Designing a minibinder for SAP18

The target is histone deacetylase complex subunit SAP18 from Cafeteria roenbergensis.

Target sequence: MAAEPVDRLKVTPTLLRTFVWAGAADLTTSRYDRAPSRLPEGEVHLHVWSDATLRELAELVKAVCSSARQRAAVLHMSLAYPDRTGRFKLRAIGSPAAASAEEADSATLASVGYEAGDMLDVRVELVSGTPA

Starting binder: SPPYEQYAERNYPRGELPSALAMAKTALEIAIRNYEEAKRAGASEKEIRRLKRNVERFRSLYEAIKRRVEAAQ

The predicted pose of the binder on its target:
């Protein structure tokens, strides 16, 4: 969908298959390297339009995942999609904080190159200073 | 059938409807809260219009799922 189409105001959302997890950053891609084309655990479904911002995605993830609601959480977001060989590629698109918005969070799915069929990987990291 | 009902039918078989309804209601509440908070904070007119459109979109989704739940009862 192109940004700001006039007569396309009744565009329905796309189902964004989203995988939420915690762990070391260098494990992100290996979670998708499982043959035969197995997807990781932690799948949740978000309904999105192409003008959705990373902040809005963060709020939706927080609504469905308790670990993402922690005050010190940072939500590292990557688009996951298969290449021509069937292997998944992950491309980082941003890292909104769970508790506070920043200007970078206003990037939209369209602006980061989202295409229908792409999935979302969200790695939850608790940054230093987290209350016990 | 309206586009949002078709979307809901495609994505939510009858057995998943109660959880889908709860999720859609939560998403709508978040959209409304974001819209109201932006108005109180004095956000730009462009941002307020975008957030209002988002409320309308999530309301349409919520209502479509709700109608499917009611039809299944």
């Amino acid at each position: 969908m192109a940004a700001e189409p006039v007569d396309r105001l009744k565009v329905t959302p796309t189902l964004l298959r989203t995988f939420v997890w915690a762990g070391a950053a260098d494990l992100t891609t290996s979670r998708y390297d499982r043959a035969p084309s197995r997807l990781p655990e932690g799948e949740v479904h978000l309904h999105v339009w192409s003008d959705a911002t990373l902040r809005e995605l963060a709020e939706l993830v927080k609504a469905v995942c308790s670990s993402a609601r922690q005050r010190a959480a940072v939500l590292h977001m990557s688009l996951a999609y298969p290449d021509r060989t069937g292997r998944f590629k992950l491309r980082a698109i941003g890292s909104p904080a769970a508790a506070s918005a920043e200007e970078a969070d206003s990037a939209t799915l369209a602006s980061v190159g989202y295409e229908a069929g792409d999935m979302l990987d969200v790695r939850v990291e608790l940054v230093s200073g987290t209350p016990a | 059938s309206p586009p949002y009902e078709q979307y809901a039918e495609r994505n939510y078989p009858r057995g998943e409807l109660p959880s889908a309804l709860a999720m859609a209601k939560t998403a709508l509440e978040i959209a409304i809260r974001n819209y109201e908070e932006a108005k109180r904070a004095g956000a730009s007119e462009k941002e307020i219009r975008r957030l209002k459109r988002n409320v309308e979109r999530f309301r349409s989704l919520y209502e479509a799922i709700k109608r499917r739940v009611e039809a299944a009862q």

However believable they seem, all the structures and binding effects here are computed, not measured.

1. What happens if the binder takes Asn11→Gln and Arg50→Glu? Asn11, on helix 1, rests against the target's Leu15, and Arg50, on helix 3, forms a salt bridge with the target's Glu56. Result: Predicted binding is greatly reduced, and the candidate cannot be placed reliably. Turning an attraction to Glu56 into a repulsion is a likely cause, though the longer glutamine may contribute.

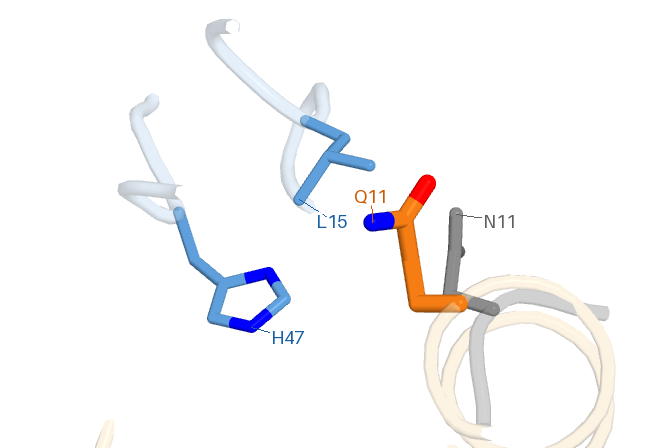
Asn11→Gln is overlaid on the earlier pose near target Leu15 and His47, with the old side chain gray, the new one orange and target residues blue. Throughout, dashed lines are the polar contacts of just the one model drawn; only those that persist from model to model count as bonds in the text.

2. How does the binder fare with Asn11→Met and Phe58→Ile? Asn11 touches the target's Leu15, while Phe58, on helix 3, lies against the target's Trp49. Result: The pair is predicted to impair binding severely, leaving the pose uncertain. Isoleucine is hydrophobic but may be a poor substitute for a flat ring beside tryptophan; methionine's share is unknown.

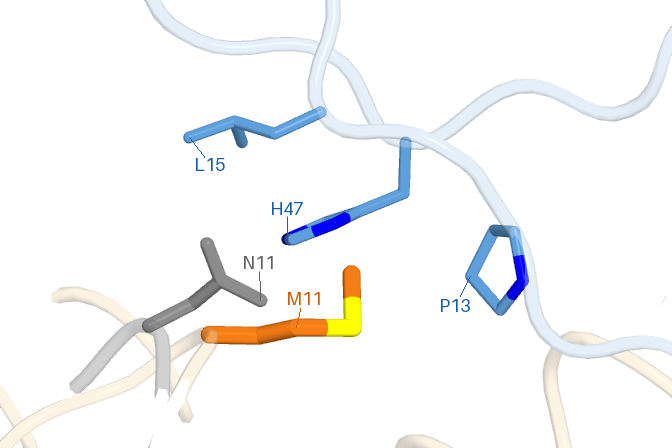
Asn11→Met is overlaid on the earlier pose near target Pro13, Leu15 and His47.

3. What about Tyr7→Ile with Met23→Gln? Tyr7, on helix 1, contacts the target's Thr12, Pro13, Thr14 and His47, and hydrogen-bonds to His47 and the Leu15 backbone. Met23, on helix 2, touches the target's Val64. Result: This is a poorer predicted binder, with no dependable pose. Isoleucine lacks tyrosine's ring and hydroxyl, and glutamine is a polar partner for valine, so either could be responsible.

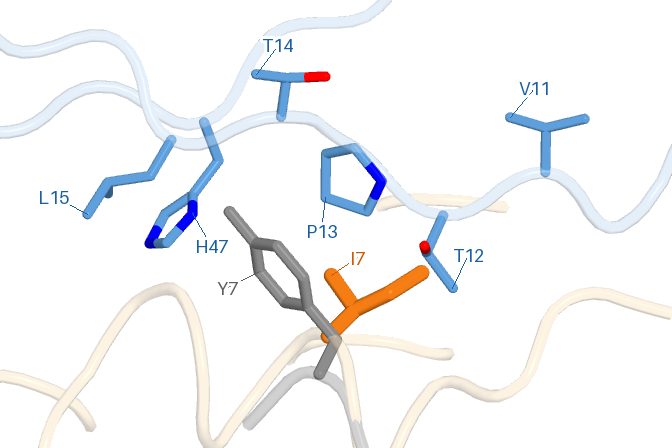
Tyr7→Ile is overlaid on the earlier pose near target residues Val11 through Leu15 and His47.

4. And if Tyr7→Ile comes with Asn54→Asp? Tyr7 bonds to the target's His47 and Leu15 backbone, whereas Asn54, on helix 3, only grazes the target's Trp49 and Glu56. Result: The candidate underperforms badly in silico and finds no clear position. Besides losing the tyrosine, it puts a negative charge near Glu56, which may add to the cost.

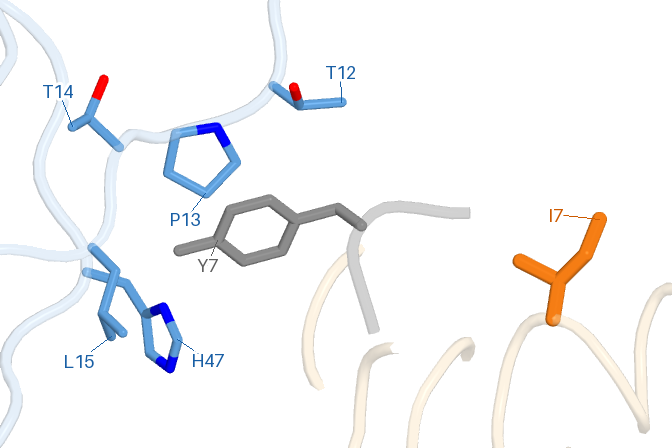
Tyr7→Ile is overlaid on the earlier pose beside target Thr12, Pro13, Thr14, Leu15 and His47.

5. What follows from Arg50→Tyr and Asn54→Asp, both on helix 3? Arg50 pairs with the target's Glu56, and Asn54 sits at the edge of that same residue. Result: The swaps are predicted to destabilize the complex greatly, and no trustworthy pose emerges. Removing a positive charge while adding a negative one probably suits this acidic patch poorly.

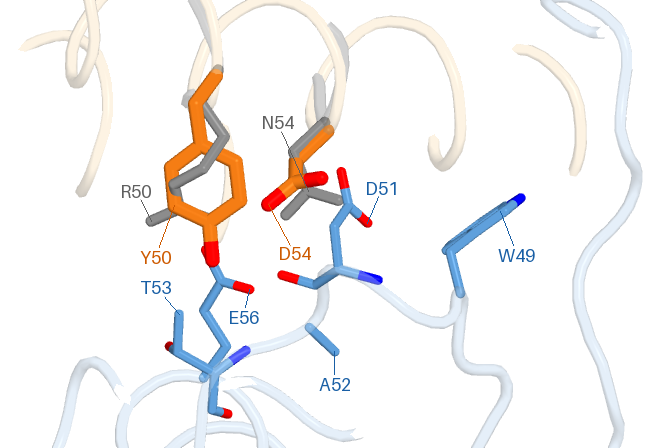
Arg50→Tyr and Asn54→Asp are overlaid on the earlier pose near target Trp49, Asp51, Ala52, Thr53 and Glu56.

6. What do the aromatic swaps Asn11→Tyr and Arg33→Phe do? Asn11 meets the target's Leu15, and Arg33, on helix 2, makes a salt bridge with the target's Glu59. Result: Predicted binding is sharply reduced, with the placement unresolved. Phenylalanine cannot form that bridge, and tyrosine may crowd position 11. Every replacement tried for Asn11 is larger, but none is tested alone.

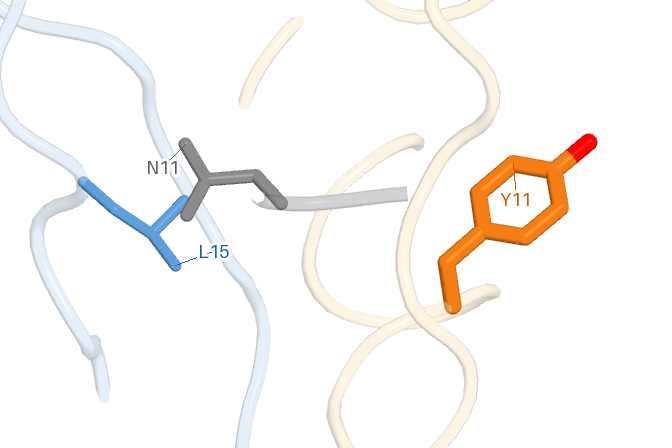
Asn11→Tyr is overlaid on the earlier pose beside target Leu15.

7. How does Tyr7→Ile combine with Arg50→Asn? Tyr7 covers the target's Thr12 to Thr14 and His47, and Arg50 reaches the target's Glu56. Result: The candidate is a much poorer predicted binder whose pose is in doubt. Neither the tyrosine's hydrogen bonds nor the salt bridge can survive these swaps, and both losses plausibly matter.

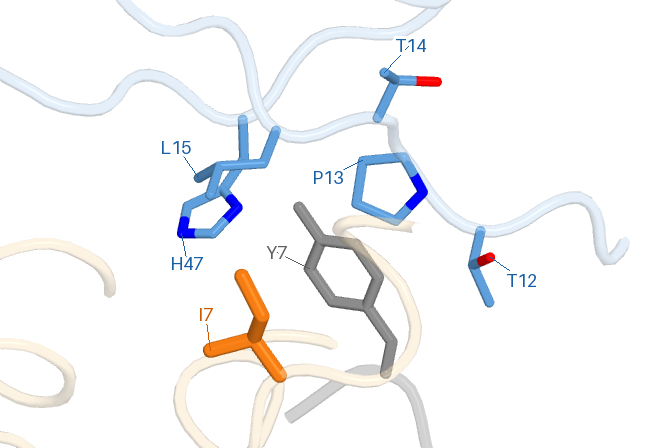
Tyr7→Ile is overlaid on the earlier pose among target Thr12, Pro13, Thr14, Leu15 and His47.

8. What does Arg57→Leu do alone? Arg57, on helix 3, leans on the target's Trp49 and forms a salt bridge with its Asp51. Result: The swap is predicted to impair binding, and the complex is not modelled with confidence. Leucine could still offer Trp49 a nonpolar surface, so the missing charge is the likelier problem.

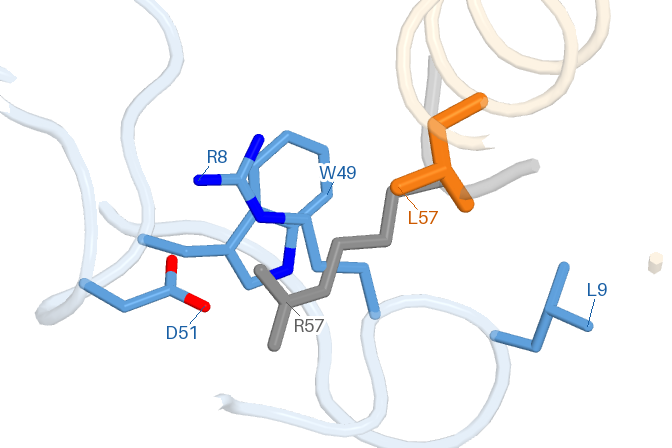
Arg57→Leu is shown with target Arg8, Leu9, Trp49 and Asp51.

9. What about Arg57→Ile, at the same binder position beside the target's Trp49 and Asp51? Result: It too underperforms in silico, without a settled pose. Differently branched hydrophobic side chains fare alike, suggesting that this arrangement relies on the bridge to Asp51.

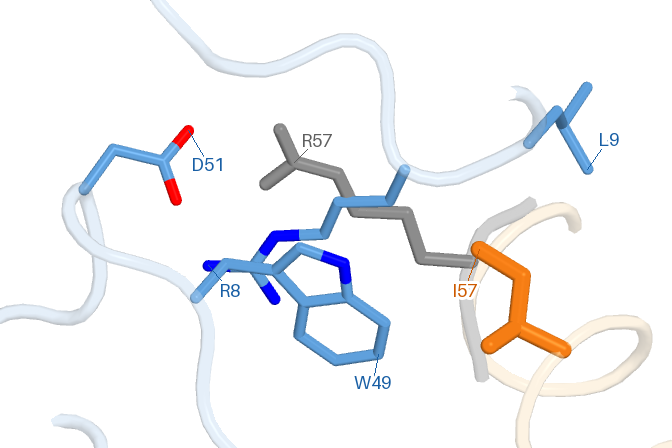
Arg57→Ile is shown with target Arg8, Leu9, Trp49 and Asp51.

10. What comes of Ala27→His? This small residue on helix 2 makes only glancing contact with the target's Leu60. Result: Predicted binding is improved, and the candidate becomes the working design. His27 nestles against the target's Leu46, His47 and Leu60 and hydrogen-bonds to the His47 backbone. Its ring seems to fill vacant space while supplying a polar partner for the strand. Elsewhere, binder Phe58 gains contact with His47, and binder Asn34 hydrogen-bonds to the target's Glu59 as Arg33 loses its bridge there.

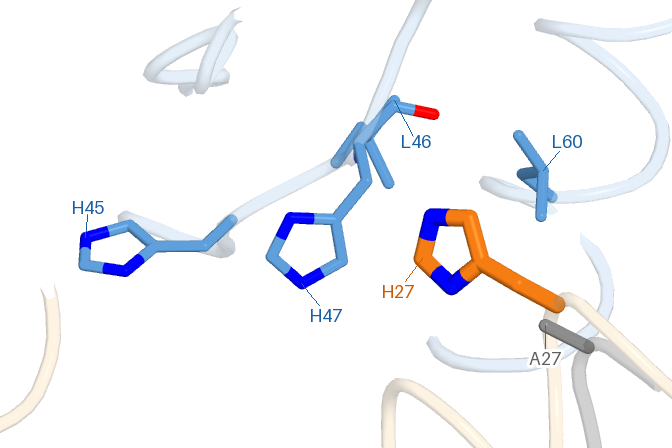
Ala27→His is shown with target His45, Leu46, His47 and Leu60.

11. With His27 in place, what do Arg10→Gln and Arg57→Gln do? Arg10, on helix 1, brushes the target's Thr12, and Arg57 still engages the target's Trp49 and Asp51. Result: They are predicted to destabilize the complex severely, and its geometry becomes uncertain. Losing the Asp51 bridge would fit the earlier swaps at 57, though Arg10 may matter more than its light contact implies.

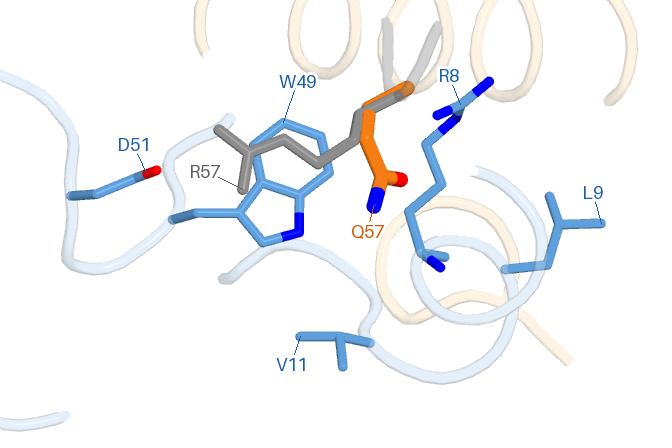
Arg57→Gln is overlaid on the earlier pose near target Arg8, Leu9, Val11, Trp49 and Asp51.

12. How do Tyr12→Glu and Arg49→Met fare? The binder's Tyr12, in the loop after helix 1, lies against the target's His47 and hydrogen-bonds to it. The binder's Arg49, on helix 3, has no consistent partner on the target. Result: Predicted binding is heavily reduced, and no reliable pose remains. The lost ring beside His47 is the more obvious suspect, but both swaps also make the binder more negative.

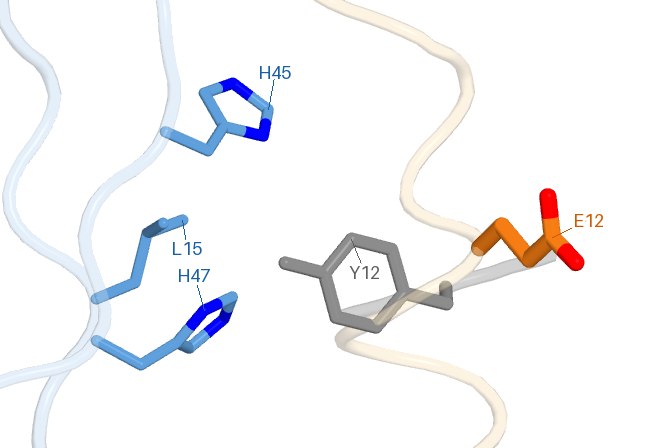
Tyr12→Glu is shown with target Leu15, His45 and His47.

13. What if the neighbors change together, as Arg57→Gln and Phe58→Arg? Arg57 contacts the target's Trp49 and Asp51, and Phe58 sits against its His47 and Trp49. Result: The candidate is a far poorer predicted binder and cannot be positioned with confidence. Arginine at 58 apparently does not make up for its loss at 57, and may bury a charge where a ring fitted.

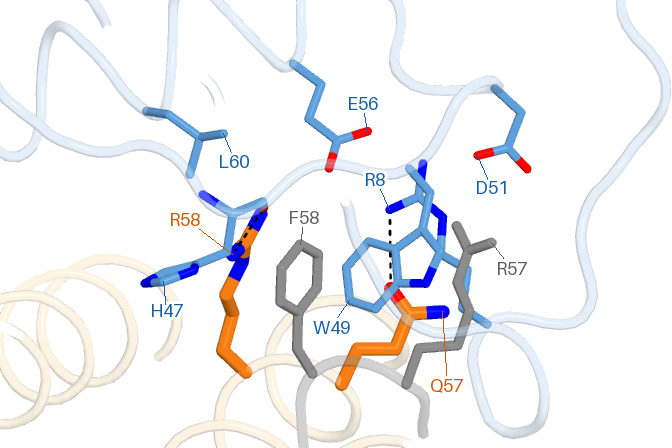
Phe58→Arg and Arg57→Gln are shown with target Arg8, His47, Trp49, Asp51, Glu56 and Leu60.

14. What does Phe58→Asp do by itself, where the binder's ring meets the target's His47 and Trp49? Result: It is predicted to impair binding greatly, leaving no credible pose. This single swap isolates position 58. A short, charged side chain probably leaves a gap and pays for shedding water; the candidates with isoleucine and arginine here also fit a preference for a ring.

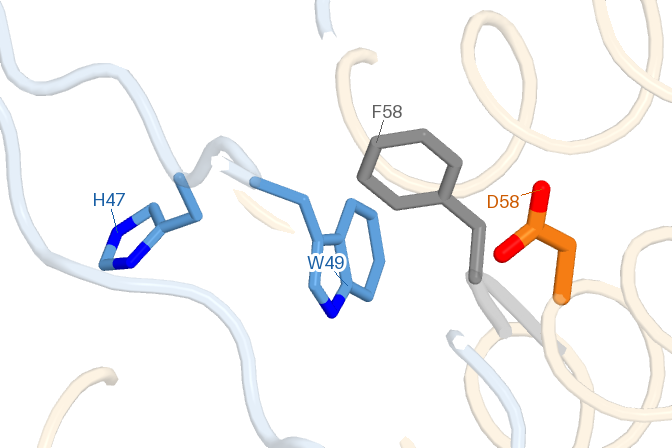
Phe58→Asp is shown with target His47 and Trp49.

15. What happens on helix 1 with Tyr4→Ile and Tyr7→Ser? Tyr4 now touches the target's Leu9, Thr12, Pro13 and Trp49 and hydrogen-bonds to its Val11 backbone. Tyr7 keeps its contacts around the target's Pro13 and His47. Result: The candidate underperforms by a wide margin in silico, with an indefinite pose. The smaller side chains likely strip away much of the surface that holds this helix against the target.

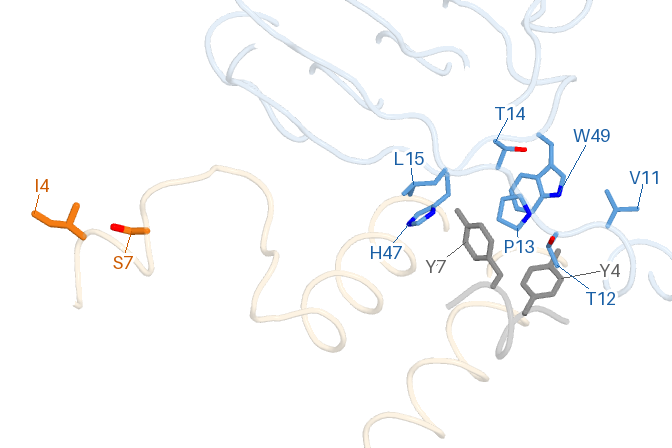
Tyr4→Ile and Tyr7→Ser are overlaid on the earlier pose near target Val11 through Leu15, His47 and Trp49.

16. What about Tyr4→Trp with Ile30→Tyr? Tyr4 lies by the target's Pro13 and Trp49 and bonds to its Val11 backbone, while Ile30, on helix 2, touches the target's Glu59 and Leu60. Result: The pair is predicted to stabilize the complex greatly, and both swaps enter the working design. The pose shifts, with Trp4 against Pro13 and Trp49, and Tyr30 against the target's Lys62 and Ala63. Binder Ser1 forms a backbone hydrogen bond with the target's Leu9, and binder Pro2 meets Leu9 and Thr12. Binder Tyr12 and His27 lose their hydrogen bonds to His47, and His27 leaves Leu46. Broader rings may seat the helices better, but neither swap can be credited separately.

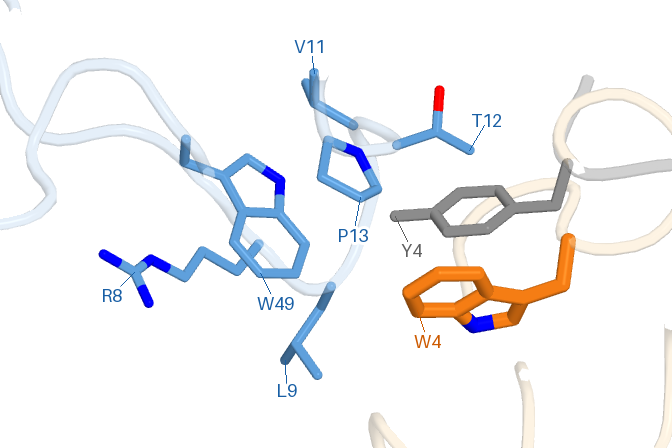
Tyr4→Trp is shown with target Arg8, Leu9, Val11, Thr12, Pro13 and Trp49.

17. How does this working design respond to Met23→Tyr? Met23 now fits among the target's Val44, His45 and Val64. Result: Predicted binding is drastically reduced, and the pose is no longer dependable. A rigid, bulky ring probably cannot follow a hollow that flexible methionine can.

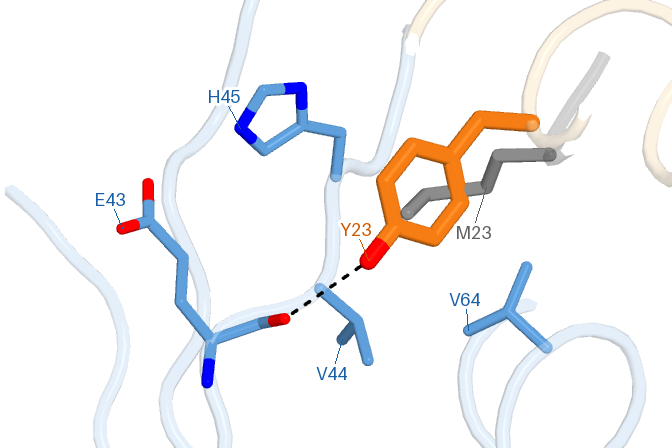
Met23→Tyr is shown with target Glu43, Val44, His45 and Val64.

18. What do Lys52→Arg and Ser60→Leu do? Both are on the binder's helix 3, and neither holds a lasting contact with the target. Result: The candidate is a poorer predicted binder. Arg52 stays clear of the target, and the binder's Leu60 just skims the target's Leu9. Binder Trp4 gains the target's Thr12, but Ser1 and Pro2 lose their contacts, and binder Arg50 comes near the target's like-charged Arg55. These indirect changes may contribute, but the contacts give no clear explanation.

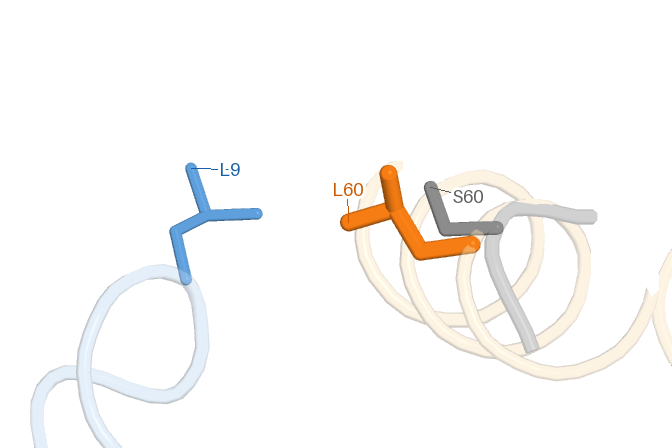
Ser60→Leu is shown with target Leu9.

19. What if Ser60→Leu is paired with Arg57→Leu? Ser60 has no regular target partner. Arg57 still touches the target's Trp49, but in the shifted pose it has lost Asp51 and sits near the target's positive Arg8. Result: The pair is predicted to improve binding, and both swaps are kept. Leu57 rests against the target's Arg8, Leu9 and Trp49, while the binder's Leu60 again only skims Leu9. Binder Ser44 gains hydrogen bonds to the target's Glu102; Trp4 again gains Thr12, and Ser1 and Pro2 again let go. Leucine at 57 now appears to relieve a repulsion, whereas in candidate 8 it removed a salt bridge. That could explain the reversal, although the swap is not isolated here.

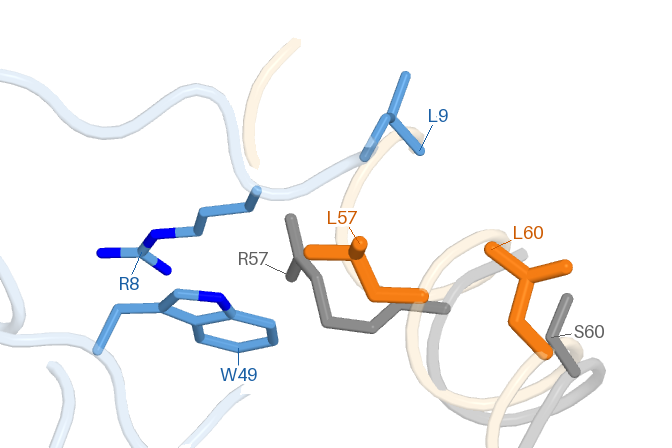
Arg57→Leu and Ser60→Leu are shown with target Arg8, Leu9 and Trp49.

Candidate 19 is the best design overall, carrying Tyr4→Trp, Ala27→His, Ile30→Tyr, Arg57→Leu and Ser60→Leu. It is a far better predicted binder than the starting design, and its interface is modelled with confidence.

Final binder: SPPWEQYAERNYPRGELPSALAMAKTHLEYAIRNYEEAKRAGASEKEIRRLKRNVELFRLLYEAIKRRVEAAQ

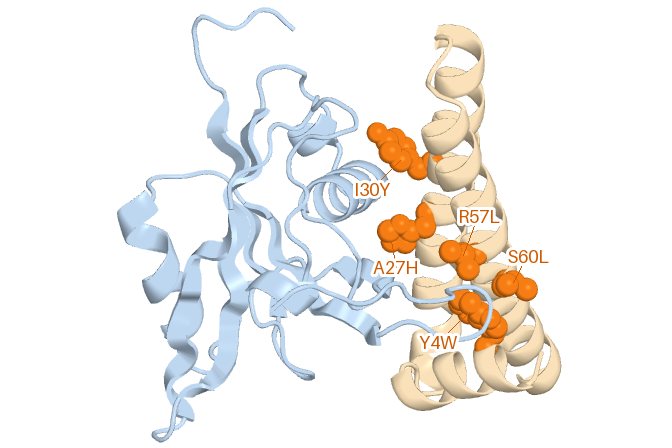
The final complex is shown with the target pale blue, the binder pale orange and the side chains that differ from the start as orange spheres.

What, then, does this target want? The predictions favor aromatic binder residues around the target's Pro13, His45, His47 and Trp49. Trp4 covers Pro13 and Trp49, Tyr7 hydrogen-bonds to His47 and the Leu15 backbone, Tyr12 engages both histidines, and Phe58 lies against His47 and the target's Leu60. On helix 2, they favor flexible Met23 by the target's Val44 and Val64, His27 both filling space and bonding to the His45 backbone, and Tyr30 against Lys62 and Ala63.

Charge preferences depend on the pose. The models favor keeping binder Arg50 beside the target's Glu56 and Glu59, although its swaps were never tested alone. At binder position 57 they favor arginine while the target's Asp51 is within reach, and leucine, tested alongside Leu60, once that position faces Arg8. The predictions argue against aspartate at 58 and tyrosine at 23 and, less directly, against shrinking the rings at 4, 7 and 12, enlarging Asn11, or placing acids at 50 and 54.